Predicted effects of substitutions in a minibinder against ribosomal protein uS9

The target was the small ribosomal subunit protein uS9, a component of the ribosome's small subunit; the sequence used may represent one domain of it.

Target sequence: MPSKGPLQSVQVFGRKKTAVAVAHCKRGNGLIKVNGRPLEMIEPRTLQYKLLEPVLLLGKECFAGVDIRVRVKGGGHVAQIYAIRQSISKALVAYYQKYVPICEKGCSVNICWW

The site lay mainly on helices of the target. Leu57, Leu58 and Val93 gave it a greasy surface, Glu53, Arg85, Gln86, Ser89 and Lys90 added charged and polar groups, and loops contributed Phe63, Ile102, Trp113 and Trp114.

The binder was a 63-residue minibinder.

Starting binder sequence: GEEEDRRFLRRFRRNASYAAKNGDIRLYLRTFMRHFRIAMMAGNPELAVDIIMTFMDVYVKYN

Predicted starting complex, target first:
Amino acid sequence: MPSKGPLQSVQVFGRKKTAVAVAHCKRGNGLIKVNGRPLEMIEPRTLQYKLLEPVLLLGKECFAGVDIRVRVKGGGHVAQIYAIRQSISKALVAYYQKYVPICEKGCSVNICWW
Amino acid sequence: GEEEDRRFLRRFRRNASYAAKNGDIRLYLRTFMRHFRIAMMAGNPELAVDIIMTFMDVYVKYN
């Protein structure tokens, strides 16, 4: 395809019960925001670590090259957190499938052994 | 197929649960990486996401 002008990006969504999260992942500097707020600012605090699990599991280096912005609506707090988690996971997987060789992705996710 | 994916996911859940129950964090992460890598190399992103989500469910249950 000769049209290489658009930014490398993917759009995915996650669902839990009535909660729907839409994630936009593009090439960037490791930004993760939900409804315009940083991931670390999400309340309630007791559920905050659930949002960090995909980052910790896959390795911070996997996210260092992308910006992920999530919009979530519907459902309760727990359902929203799960939908957000799913959308972040889907976004990273879809982005890597489309733009990053699989061998590098596999090697990167092994870094948590150190 | 879909049935093969379900079987693969059940096997992963069983193996991950075993590692998590025994407190073997190294085996737990290696088991995840092995199954996740297979799904990604097969070009099956839906299965790869299911593996991530299952891993997190097992992790919470045993931690």

In the starting model, helices 2 and 3 of the binder made the contacts. On helix 2, Phe32 lay against target Leu58, Phe36 against Val93, and Met40 against Val93 and Gln97. On helix 3, Val49, Ile52, Met53, Phe55 and Met56 covered the target from Ser89 to Glu53, and Asp57 formed a salt bridge with Arg85. Every structure here was modelled, and every stated effect on binding came from a computed interface score, not from an experiment. Each candidate was compared with the working design, the best found up to that point.

1. The first candidate combined isoleucine 52 to asparagine with methionine 53 to lysine, both on helix 3. It was expected to reduce affinity greatly, and the working design was kept. Ile52 had rested on target Ser89 and Met53 on Gln86, but the variant could not be placed reliably, so its new contacts are unknown. A likely reason is that polar and charged groups replaced two nonpolar side chains in the contact surface; the two effects cannot be separated.

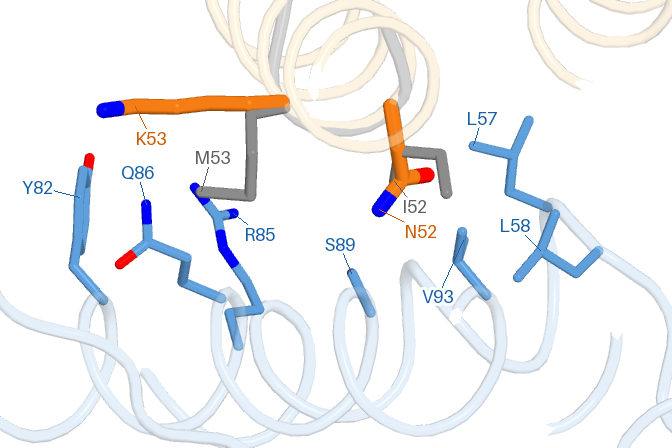
Ile52 to asparagine and Met53 to lysine, with the old side chains in gray, the new ones in orange and target residues including Arg85, Gln86, Ser89 and Val93 in blue; the variant is laid onto the earlier design's pose. Throughout, dashed lines are the polar contacts of just the one model drawn; only those that persist from model to model count as bonds in the text.

2. Arginine 26 to glutamine, on helix 2, was paired with tyrosine 59 to glutamate, on helix 3. Predicted affinity was essentially unchanged, and the pair was not carried forward. Residue 26 had no steady target contact before or after. Tyr59 had only grazed target Glu53, and Glu59 lost even that, plausibly because two negative charges repel. So weak a contact had little to lose.

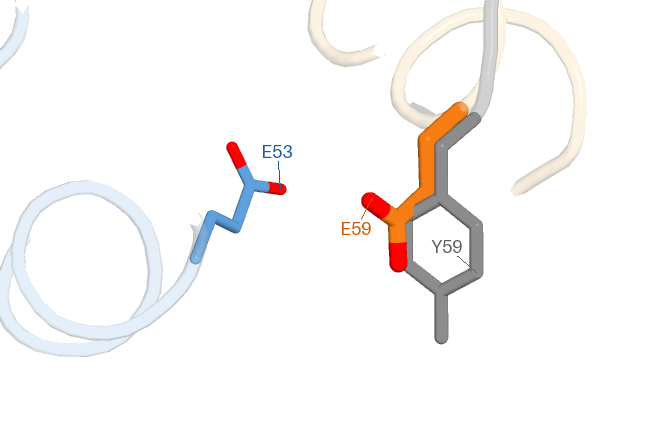
Tyr59 to glutamate, shown with target Glu53.

3. Two helix 3 substitutions came next: methionine 53 to isoleucine and tyrosine 59 to lysine. Together they were expected to leave affinity about where it was, so the working design stood. Ile53 touched target Arg85 instead of Gln86, while Lys59 formed a salt bridge with Glu53, as opposite charges can. Elsewhere, the binder's Phe32 lost Leu58 and its Ile52 lost Ser89, which may have offset the new ion pair.

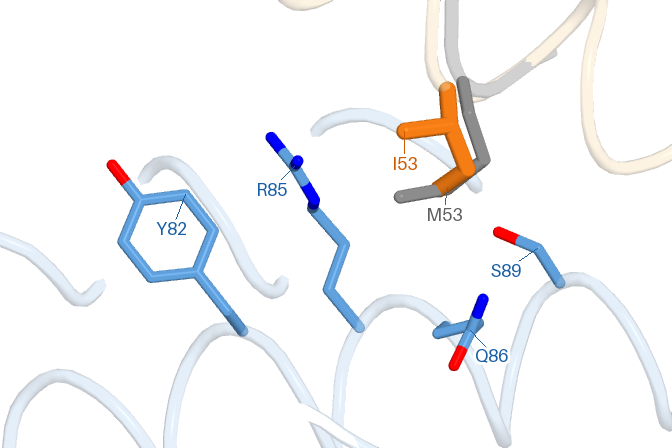
Met53 to isoleucine, shown with target Tyr82, Arg85, Gln86 and Ser89.

4. Aspartate 57 to proline, on helix 3, brought no real change in predicted affinity and was not adopted. The aspartate had formed a salt bridge with target Arg85; the uncharged proline could not, and it made no steady contact of its own. The pose also shifted. That the prediction held steady suggests this ion pair contributed little to it.

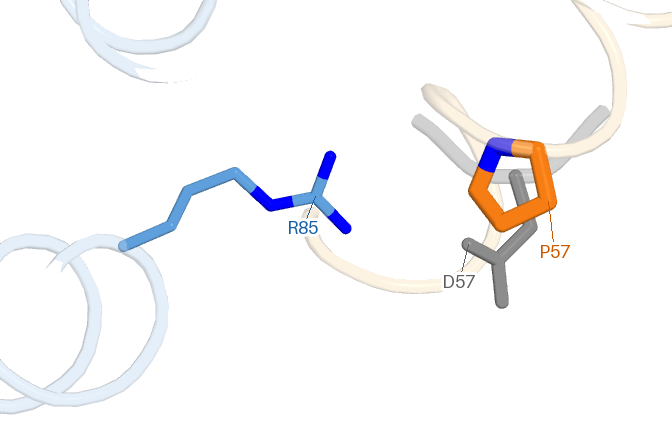
Asp57 to proline, shown with target Arg85.

5. Serine 17 to threonine, on helix 1, was joined by tyrosine 28 to leucine, on helix 2. This candidate was expected to enhance affinity greatly, and both substitutions entered the working design. Neither position had a steady target contact before or after, so the contacts do not explain the gain. Nor can it be assigned to one substitution, as the two were never tried apart.

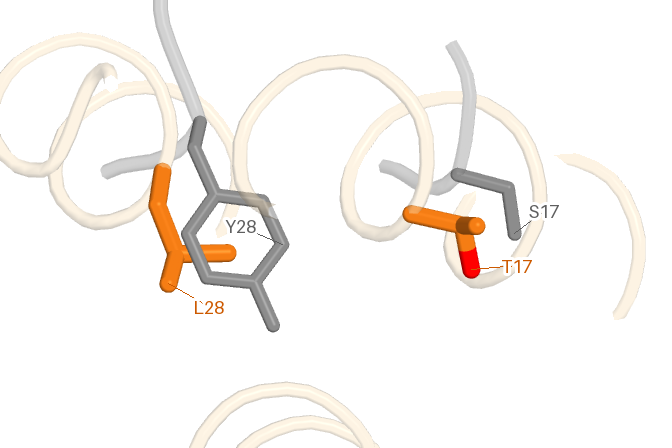
Ser17 to threonine and Tyr28 to leucine, with no target residue close enough to be drawn.

6. Aspartate 50 to lysine and methionine 53 to glutamate were both made on helix 3. A large loss of affinity was predicted, and the working design was retained. Residue 50 touched nothing on the target in either form. Met53 had packed among target Tyr82, Arg85 and Gln86, whereas Glu53 of the binder only brushed the last two. A charged side chain probably suits this partly nonpolar contact less well, even with Arg85 nearby, though the lysine may have contributed.

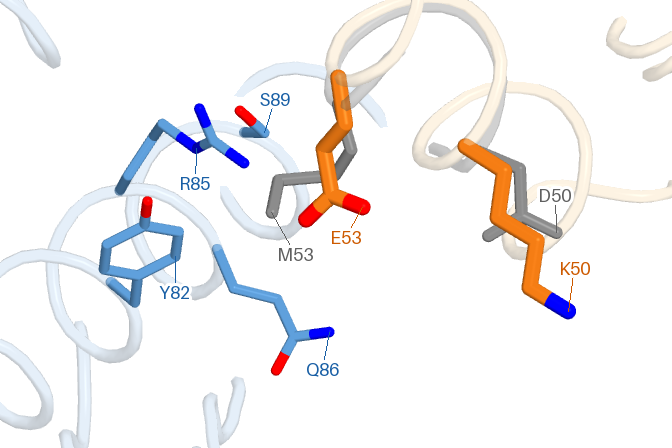
Asp50 to lysine and Met53 to glutamate, shown with target Tyr82, Arg85, Gln86 and Ser89.

7. The next pair was asparagine 15 to arginine, on helix 1, and proline 45 to alanine, on helix 3. Affinity was expected to improve clearly, and both substitutions were carried forward. Arg15, like Asn15, had no steady target contact. Pro45 had packed on target Gln97, while the smaller Ala45 made only light contact with Val93 and Gln97. Direct contact therefore did not account for the improvement, and the pair leaves its source open.

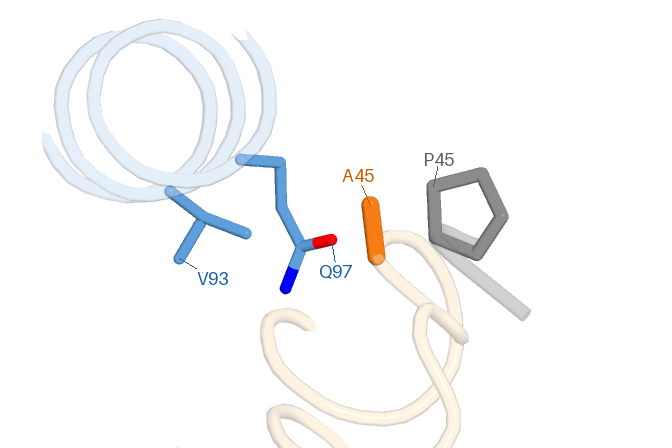
Pro45 to alanine, shown with target Val93 and Gln97.

8. Phenylalanine 36 to leucine, on helix 2, was combined with methionine 56 to histidine, on helix 3. The candidate was expected to reduce affinity, and neither substitution was kept. Phe36 had packed on target Leu58 and Val93; Leu36 met Trp113 instead. His56 kept Pro54 but exchanged Glu53 for Arg85. The pose shifted, and although Asp57 regained its salt bridge with Arg85, Phe32, Met40 and Met41 each lost a contact. Loss of the larger aromatic surface at 36 may have contributed.

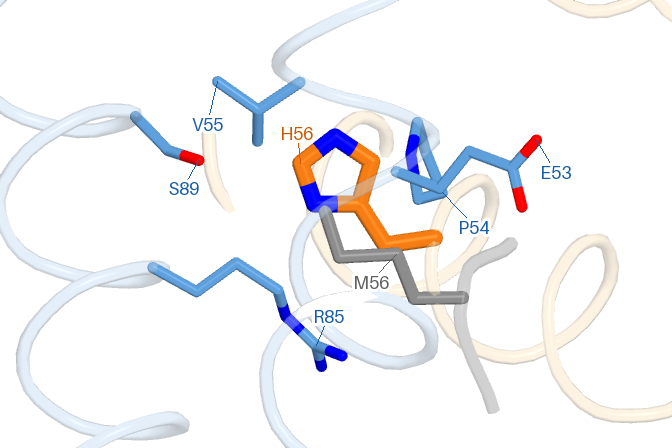
Met56 to histidine, shown with target Glu53, Pro54, Val55, Arg85 and Ser89.

9. Alanine 45 to leucine, on helix 3, left predicted affinity nearly the same, so alanine stayed. The longer nonpolar side chain packed firmly on target Val93 and Gln97, which alanine had only skimmed. However, the pose shifted: Leu29, Met53 and Phe55 of the binder gained contacts, while Phe32, Phe36 and the backbone of Met40 lost some. These exchanges may have cancelled out.

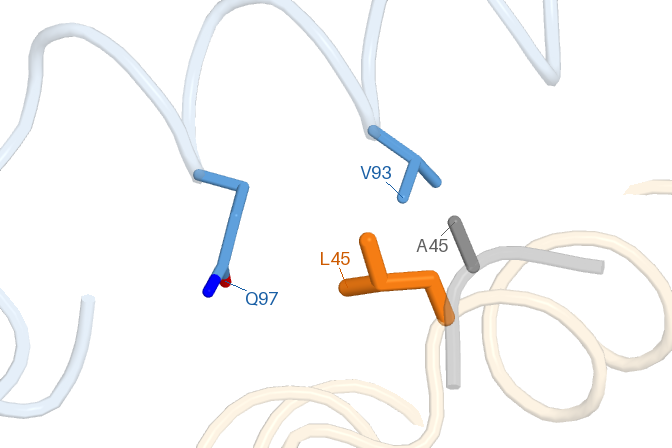
Ala45 to leucine, shown with target Val93 and Gln97.

10. Methionine 40 to lysine, on helix 2, was tried with alanine 45 to isoleucine, on helix 3. Affinity was expected to fall sharply, and the working design did not change. Met40 had packed on target Val93 and Gln97, with its backbone hydrogen-bonded to Gln97. No trustworthy pose emerged for the variant. Placing a charge against Val93 is a plausible cause, but the isoleucine cannot be excluded.

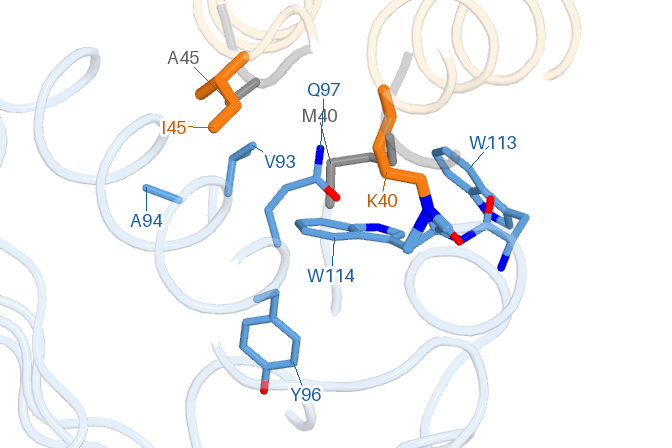
Met40 to lysine and Ala45 to isoleucine, shown with target residues including Val93, Tyr96, Gln97 and Trp113.

11. Alanine 42 to arginine, near the end of helix 2, had almost no expected effect on affinity and was not taken up. Neither side chain had a steady contact with the target. The added size and positive charge evidently found no partner there, consistent with the flat result.

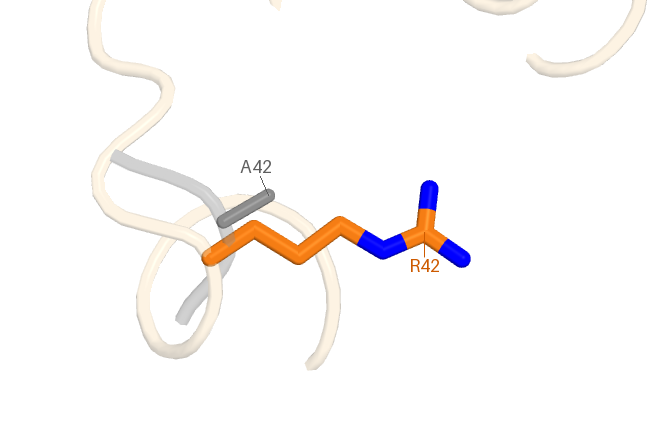
Ala42 to arginine, with no target residue close enough to be drawn.

12. Alanine 48 to arginine and methionine 56 to isoleucine were introduced together on helix 3. The prediction was a severe loss of affinity, and both were dropped. Ala48 had sat against target Val93, and Met56 against Glu53 and Pro54. The variant's placement was too uncertain to interpret. A long, charged arginine is a poor match for a small residue's place beside valine, which may explain the loss, but the role of isoleucine 56 remains unresolved.

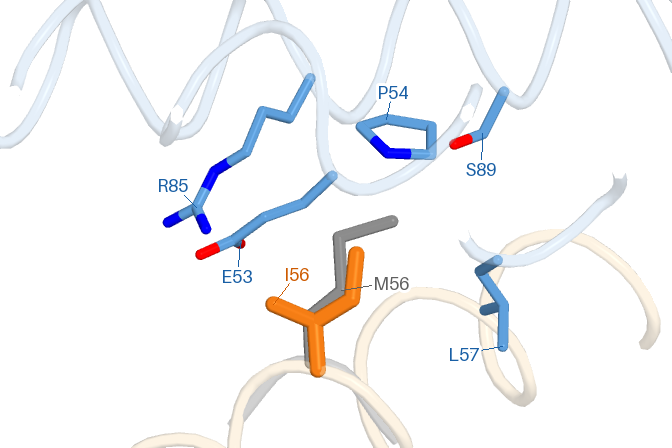
Met56 to isoleucine, shown with target Glu53, Pro54, Leu57, Arg85 and Ser89; the variant is laid onto the earlier design's pose.

13. Methionine 53 to phenylalanine, alone on helix 3, was expected to reduce affinity greatly, so methionine remained. Met53 had packed on target Tyr82 and Gln86; Phe53 kept Gln86, lost Tyr82 and gained Ser89. Met41 of the binder also lost its contact with Gly106. The bulkier, more rigid ring may fit this spot less well than flexible methionine.

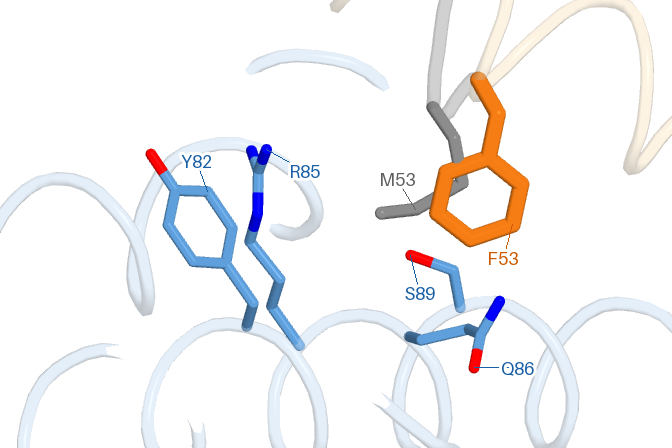
Met53 to phenylalanine, shown with target Tyr82, Arg85, Gln86 and Ser89.

14. Phenylalanine 36 to tryptophan, a single substitution on helix 2, was expected to enhance affinity greatly and was carried forward. Phe36 had packed on target Leu58 and Val93. Trp36 kept Val93, gave up Leu58, and reached Phe63, Tyr96 and Trp113. The pose shifted, with Leu29 gaining Leu57 and Glu61, while Met40 lost its backbone hydrogen bond to Gln97. The larger aromatic surface probably suited this aromatic part of the target.

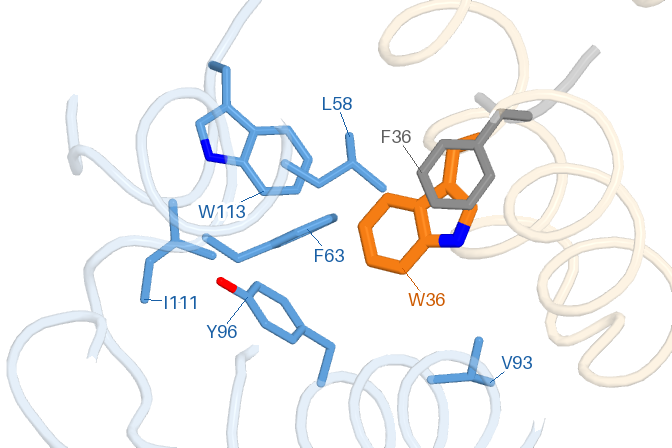
Phe36 to tryptophan, shown with target Leu58, Phe63, Val93, Tyr96, Ile111 and Trp113.

15. Phenylalanine 32 to arginine, on helix 2, accompanied phenylalanine 55 to valine, on helix 3. The pair was expected to weaken binding greatly, and the working design was left intact. Phe32 had packed on target Leu58, Cys62 and Phe63, and Phe55 on Leu58. The variant yielded no dependable pose. Both substitutions removed aromatic surface from a nonpolar patch, and one added charge, a likely but undivided cause.

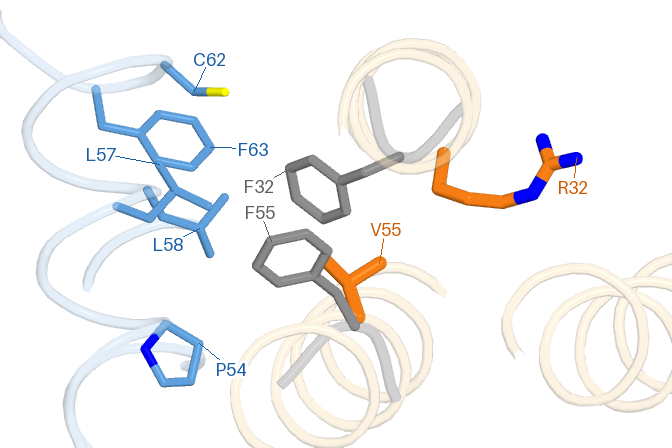
Phe32 to arginine and Phe55 to valine, shown with target Pro54, Leu57, Leu58, Cys62 and Phe63; the variant is laid onto the earlier design's pose.

16. Methionine 33 to alanine was made together with tryptophan 36 to phenylalanine, both on helix 2. Affinity was expected to drop steeply, and neither was adopted. Ala33 kept target Trp113 but lost Cys62 and Trp114. Phe36 kept Val93 and Trp113 and gained Trp114, but lost Phe63 and Tyr96. Both side chains became smaller, which probably reduced nonpolar contact; their shares cannot be separated.

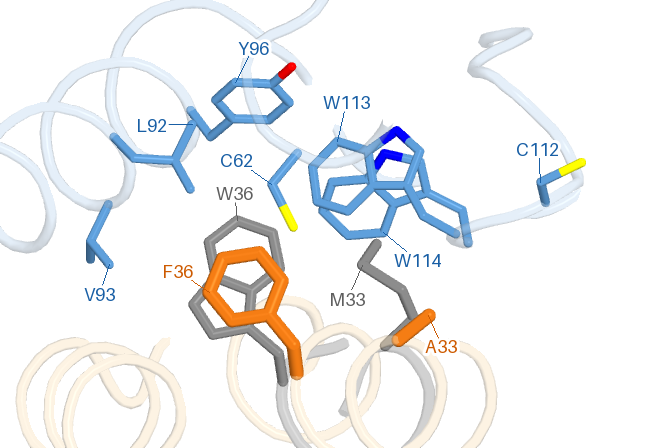
Met33 to alanine and Trp36 to phenylalanine, shown with target Cys62, Leu92, Val93, Tyr96, Cys112, Trp113 and Trp114.

The best design overall was therefore the one reached with phenylalanine 36 to tryptophan. It also carried Arg15, Thr17, Leu28 and Ala45, was predicted to bind far more strongly than the starting design, and had a confidently modelled interface.

Final binder sequence: GEEEDRRFLRRFRRRATYAAKNGDIRLLLRTFMRHWRIAMMAGNAELAVDIIMTFMDVYVKYN

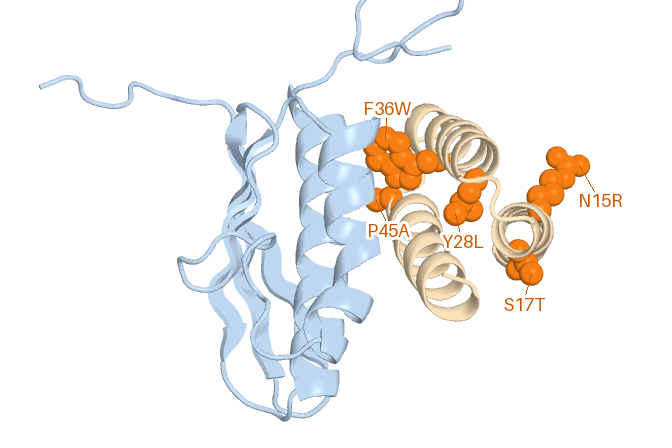
The whole final complex, with the target in pale blue, the binder in pale orange and the side chains that differ from the start as orange spheres.

For this target, the predictions favor a largely nonpolar binder face built from helices 2 and 3. Position 36 carried the clearest lesson: tryptophan was preferred to phenylalanine in a direct comparison, alongside target Phe63, Val93, Tyr96 and Trp113. Phe32 and Phe55 covered Leu58, and Met33 and Met40 extended the nonpolar contact toward Trp113 and Val93. Losses at these positions came only in pairs, so their individual importance is less certain.

At position 53, methionine is the safest choice. Phenylalanine alone was predicted to be much worse, lysine and glutamate appeared only in poor pairs, and isoleucine was tolerated in a neutral one. Position 48 seems to call for a small residue, although arginine there was tested only with a second change. Position 45 accepted alanine or leucine about equally.

Charge mattered less at the edge. Losing the Asp57 salt bridge with Arg85, or gaining one from Lys59 to Glu53, did not shift the prediction. The main thing to avoid is putting charged or polar groups into the nonpolar center. Finally, the gain from the changes at 17 and 28 came without target contacts, so positions away from the interface also deserve testing.